Client: What surface does this 63-residue minibinder cover on its target, a lysozyme from Gamasina mites?

Target: MKIYAVFFLLSGIAYSSAQDGTRKCLDCICQASTKCNLNQGCHNAGPESYFCGPYTLSYAYWVDAGKPGEGKFDHFEKCLKDKTCSETTVVNYMNKWGTDCDGDGRVTCYDYARIHKGGRNGCPAKWVDDTEYWTSFTDCMQGKN

Starting binder: QRPKYSEAALRRKTRRYLKMVVGDLMSPEKFKAAVDQAVAGLVGKEISEEEFKAGVAEAVDAQ

Predicted structure:
Amino acid sequence: MKIYAVFFLLSGIAYSSAQDGTRKCLDCICQASTKCNLNQGCHNAGPESYFCGPYTLSYAYWVDAGKPGEGKFDHFEKCLKDKTCSETTVVNYMNKWGTDCDGDGRVTCYDYARIHKGGRNGCPAKWVDDTEYWTSFTDCMQGKN
Amino acid sequence: QRPKYSEAALRRKTRRYLKMVVGDLMSPEKFKAAVDQAVAGLVGKEISEEEFKAGVAEAVDAQ
């Protein structure tokens, strides 16, 4: 039966469209995080602020994202420093914890970037608006790099 | 580099690293258990930084 061919094509089309919108969003978050330095290591910025990789991710973030790459990498730092695994971590986090902060029925990349910086309870994190991260992110989204 | 740590040095290193990584996510009981397990698995071995982090991750996963 040829049902599998039809299903595969539909799934492929939907995946491609989502990746295009997600790609720009990830790129601008990456830019705002480390200027998208793919060789970014780990650093300790203070209490609860041990971050790794081009997306500036923490252990807590990785756990909240469902521990992607567990079993493939020897420890979480390797996943967070890996471009693909770190992007999977961000996407998983946004799918699980992204929320419509202003209640208009839409969740946008601006919401995702706020949640990325402020955490899974990021809607109350209005302090994000006053950061260099946010300026860099919005500039990138508007093509002002 | 694959130094061999004394048990005391390894315990201090493990506690410092794990606190930095997990912060307050882990209960004091689970934190202690993870440190004890990681130290037990690594003591007496010549280990690299990567092997150390892998051993700690394994101990954390067991909690």

Consultant: Binder helix 1 and the following loop cover a largely aromatic patch around target Y50, Y59 and F76. Helix 3 meets a polar stretch containing target E70, H75, E77 and K78. All structures and outcomes here are computed predictions, with no assay behind them.

Client: Binder L25, in the loop, rests against target Y59 and A60. What does L25M do?

Consultant: The predicted effect is positive, and this mutant becomes the working design. Methionine keeps both contacts and adds target V63, probably because its unbranched chain reaches farther.

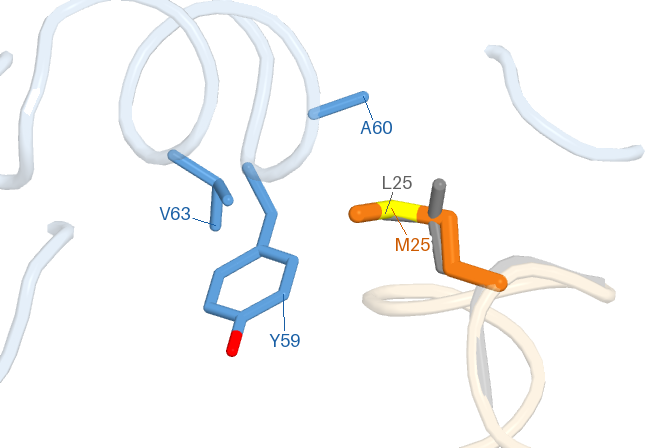
L25M beside target Y59, A60 and V63, with the old side chain gray, the new one orange and target residues blue. These views use one predicted model apiece and draw its polar contacts as dashes; the text goes by what most predictions agree on, which may be fewer bonds.

Client: On helix 3, binder E50 hydrogen-bonds to target H75. What about E50I?

Consultant: It is a far poorer predicted binder than the working design. Isoleucine only grazes target D74 and H75, and the missing hydrogen bond is the likely cost.

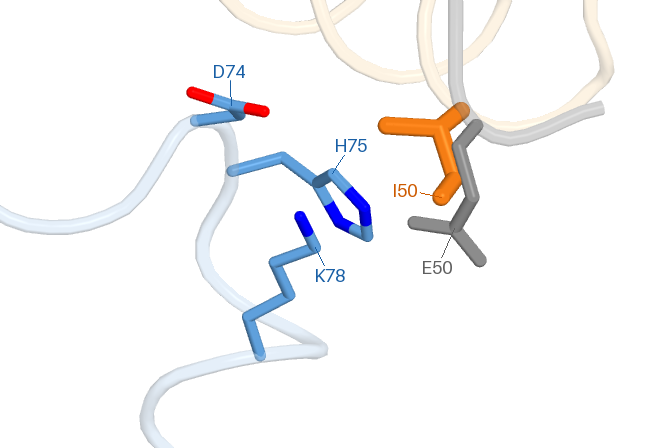
E50I with target D74, H75 and K78.

Client: Binder M20, on helix 1, lies against target N44 and Y50. How does M20R fare?

Consultant: It is expected to reduce affinity. Arginine touches the same residues, but its charge may suit this spot less than nonpolar methionine does.

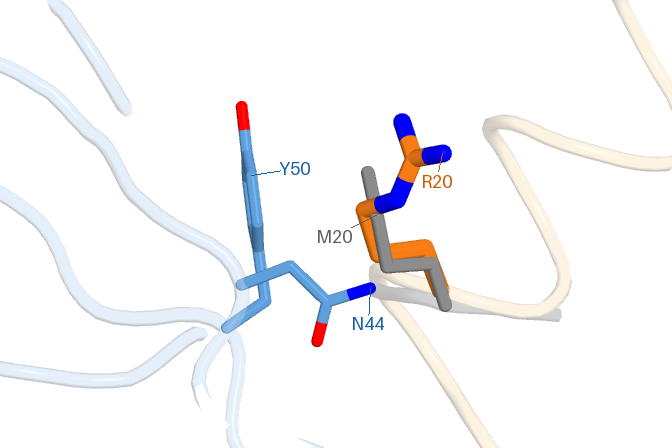
M20R with target N44 and Y50.

Client: And A54D, where the binder's helix 3 alanine just brushes target D74 and H75?

Consultant: That is predicted to be very harmful. Aspartate hydrogen-bonds to target H75 and forms a salt bridge with K78, but presses against the negative D74. Binder E50 now touches K78 and loses its bond to H75. Repulsion and that loss probably outweigh the gains.

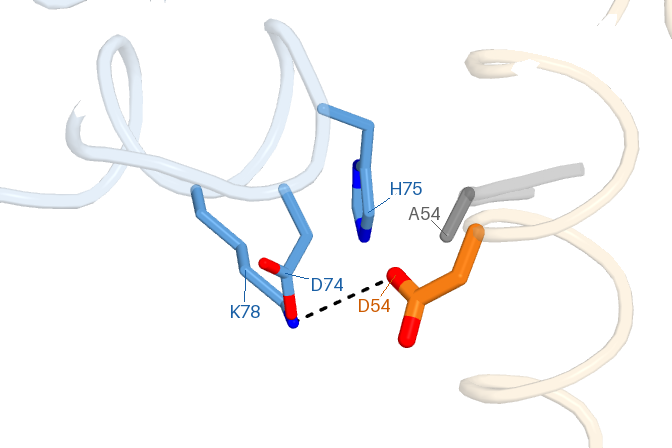
A54D with target D74, H75 and K78.

Client: What if M20F replaces the methionine lying on target N44 and Y50?

Consultant: The mutant is far less likely to bind, by the model, and has no reliable placement on the target. Perhaps a rigid ring cannot fit where methionine bends.

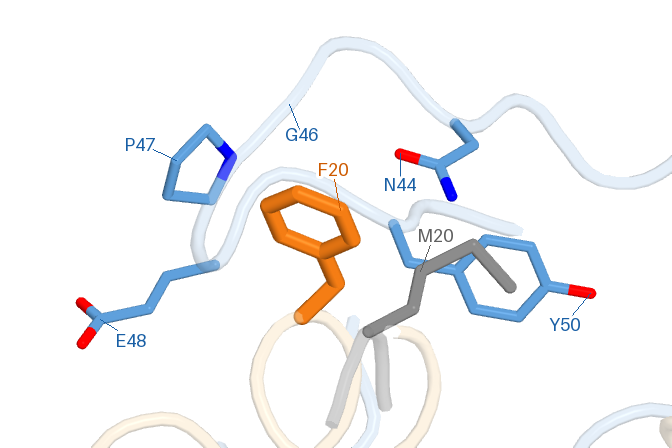
M20F with target N44, E48, Y50 and nearby residues.

Client: Binder M25 touches target Y59, A60 and V63. What happens with M25V?

Consultant: The predicted effect is strongly negative. Valine keeps those partners, but the binder shifts. Its L18, V21 and V22 meet target F73, while Y17 loses its hydrogen bond to target E77, and E50 and K53 lose their holds on H75. A shorter side chain may reach this patch only by displacing the rest.

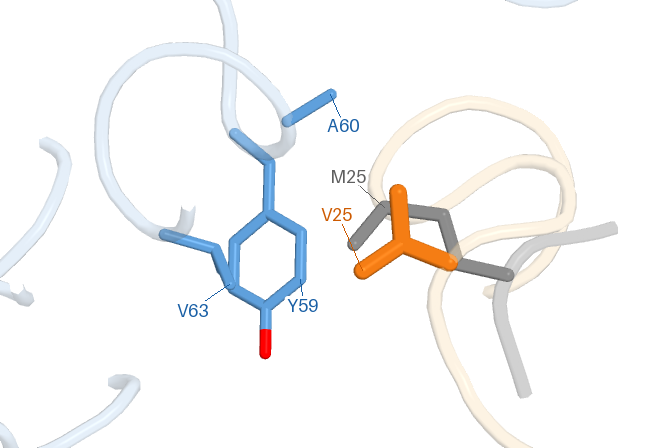
M25V with target Y59, A60 and V63.

Client: How about A54P, at the alanine that skims target D74 and H75?

Consultant: Expected affinity drops sharply. Proline sits more firmly against both, but binder E50 loses its bond to H75, as with aspartate. A larger residue here may crowd that bond, and proline can also distort helices.

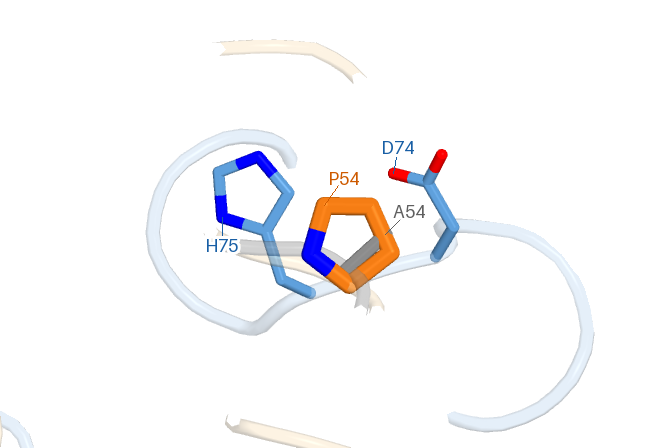
A54P with target D74 and H75.

Client: Binder V21, on helix 1, nestles among target Y50, Y59 and F76. What does V21D do?

Consultant: It gives a much poorer predicted binder, with no dependable bound arrangement. Burying a charge among aromatic rings is probably too costly.

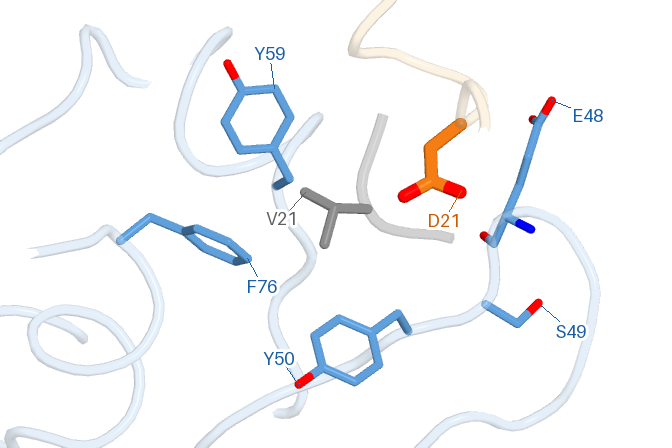
V21D laid onto the working design's pose, with target Y50, Y59, F76 and nearby residues.

Client: Its neighbor V22 touches target Y59. And V22I?

Consultant: The substitution is predicted to be very harmful. Isoleucine keeps Y59 and meets target F73, as do binder Y17, V21 and A57. Meanwhile binder E50, K53 and A57 lose their interactions with target H75. One extra carbon seems enough to rearrange the interface.

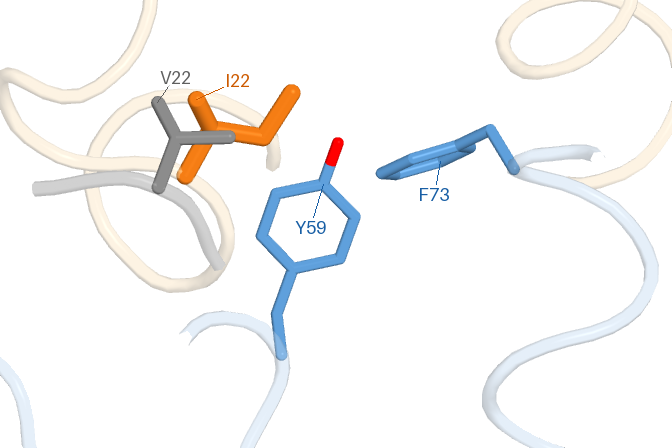
V22I with target Y59 and F73.

Client: Binder D61, on helix 3, sits near target E70, and both are negative. What about D61K?

Consultant: It is expected to enhance affinity, and it joins L25M in the working design. Lysine lies against E70, plausibly replacing repulsion with attraction, though no salt bridge is predicted.

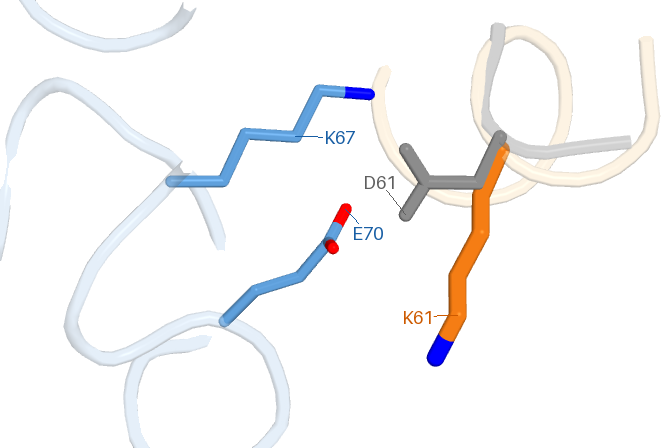
D61K with target K67 and E70.

Client: With that lysine resting on target E70, what does K61G do?

Consultant: The predicted effect is negative. Glycine makes no lasting target contact and may loosen the helix, which suggests lysine offers more than the mere absence of a negative charge.

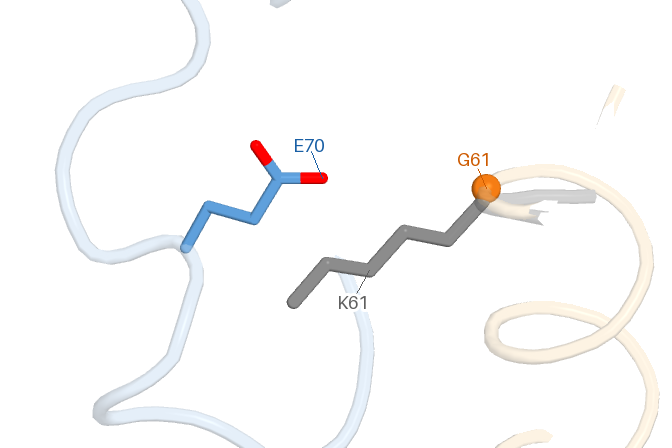
K61G with target E70.

Client: How does V22K fare, at the valine touching target Y59?

Consultant: By the model, binding is far less likely, and no trustworthy complex emerges. Taken with isoleucine, this suggests little tolerance for anything larger than valine, and charge may add to the cost.

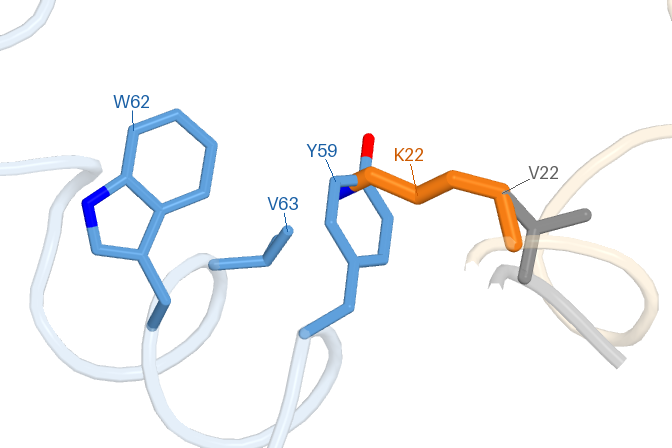
V22K laid onto the working design's pose, with target Y59, W62 and V63.

Client: And V21M, at the valine among target Y50, Y59 and F76?

Consultant: This mutant is a poorer predicted binder. Methionine retains Y59 and F76 but loses Y50. Being nonpolar probably makes it less damaging than aspartate, yet valine's compact shape seems to fit better.

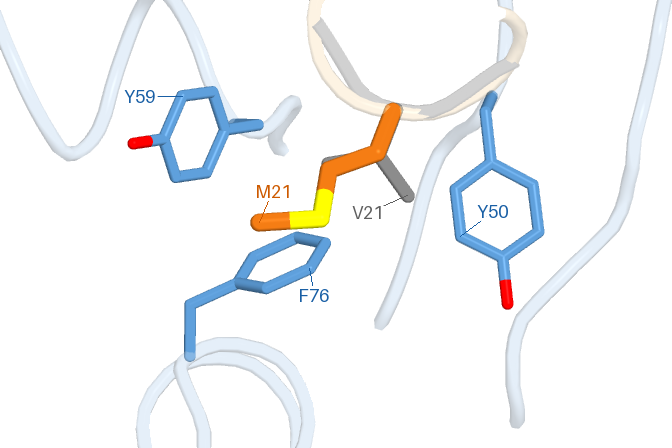
V21M with target Y50, Y59 and F76.

Client: Binder A57, on helix 3, sits against target H75. What happens with A57T?

Consultant: It is predicted to be harmful. Threonine still touches H75, but binder K61 leaves target E70. The added bulk may nudge the helix away.

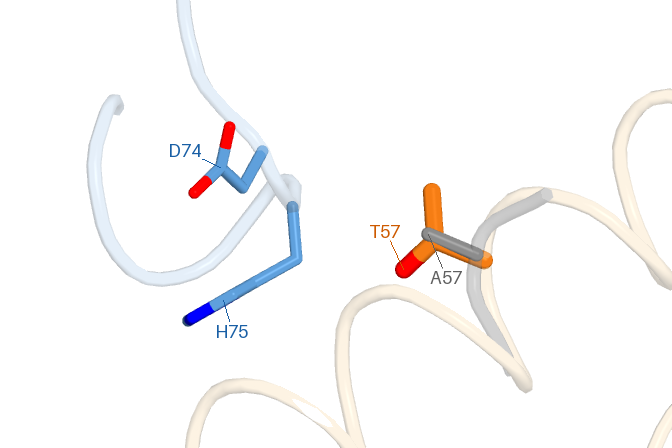
A57T with target D74 and H75.

Client: Binder K53, also on helix 3, lies along target H75 and E77 and forms a salt bridge with E77. What about K53R?

Consultant: Affinity is expected to fall. Arginine keeps the bridge and the H75 contact, but no longer lies along E77, and binder K61 loses target E70. Its broader tip may fit less neatly.

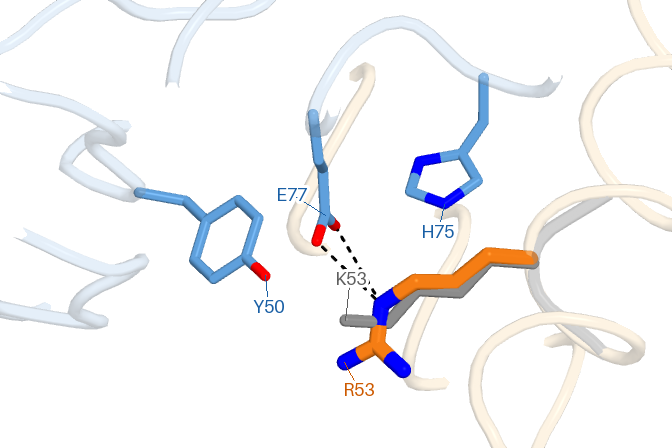
K53R with target Y50, H75 and E77.

Client: What does K53Q do at that same lysine, paired with target E77?

Consultant: The predicted effect is strongly negative, and the binder's position becomes uncertain. Neutral glutamine cannot form the salt bridge, which may contribute.

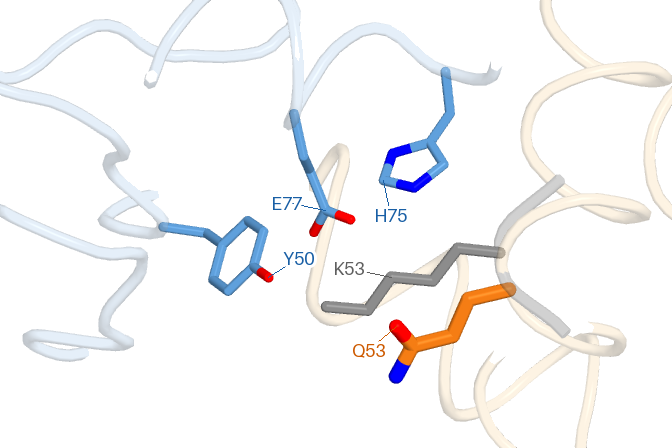
K53Q with target Y50, H75 and E77.

Client: And K53L, in place of lysine against target H75 and E77?

Consultant: It is less likely to bind, by the model, though the setback is smaller than with glutamine. Leucine touches both residues without a salt bridge, perhaps standing in for lysine's hydrocarbon stem.

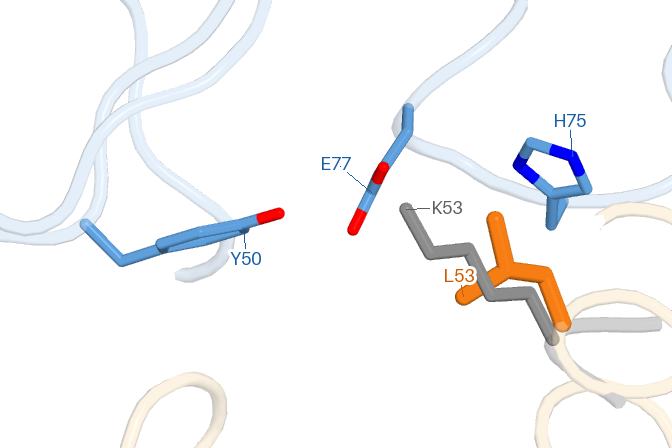
K53L with target Y50, H75 and E77.

Client: How does K53I fare at this contact with target H75 and E77?

Consultant: It is expected to reduce affinity greatly. Isoleucine also touches both without the bridge, and binder Y17 gains contact with target Y50. The contacts do not explain why it fares worse than leucine.

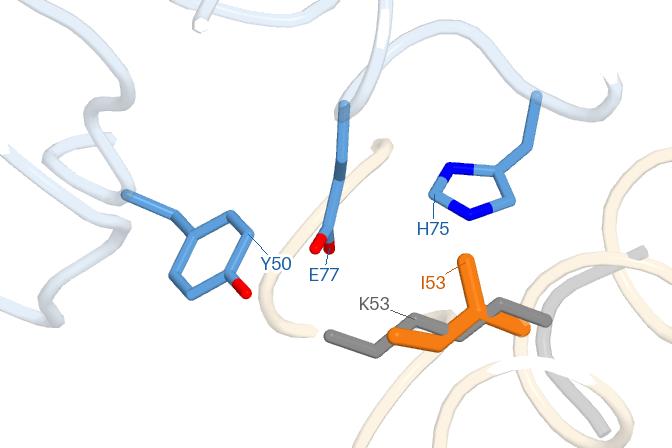
K53I with target Y50, H75 and E77.

Client: Which design comes out best overall?

Consultant: The one carrying L25M and D61K. It is a far better predicted binder than the starting design, and its interface is modelled with confidence.

Final binder: QRPKYSEAALRRKTRRYLKMVVGDMMSPEKFKAAVDQAVAGLVGKEISEEEFKAGVAEAVKAQ

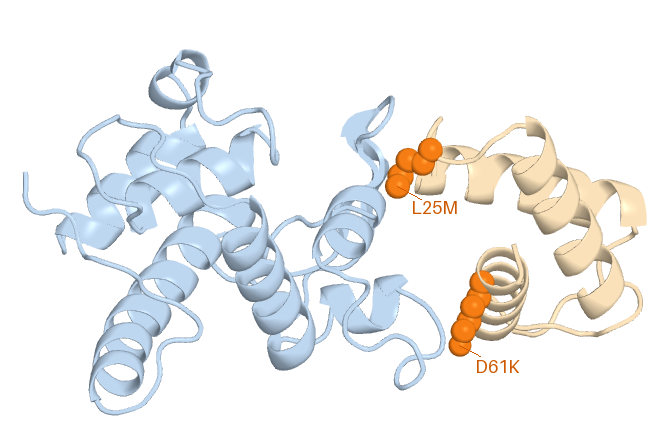
The final complex, with the target pale blue, the binder pale orange and the L25M and D61K side chains as orange spheres.

Client: So what does this target want from a binder?

Consultant: On the aromatic patch, the predictions favor nonpolar side chains of closely matched shape. That means valine at binder position 21, among target Y50, Y59 and F76, and at 22, against Y59. Flexible methionine is preferred at 20, against target N44 and Y50, and at 25, spanning Y59, A60 and V63.

On the polar stretch, they favor glutamate at binder position 50 to bond with target H75 and K78, lysine at 53 to pair with E77, and lysine at 61 beside E70. Small alanines suit 54 and 57. Binder Y17 also hydrogen-bonds to target E77, though no mutant tests it.

The predictions argue against charged residues at binder positions 20 to 22, acids beside target E70 or D74, and extra bulk at 22, 54 or 57. They also favor preserving the hold on target H75, since several mutants that gain contacts while losing its bond to binder E50 are much poorer predicted binders.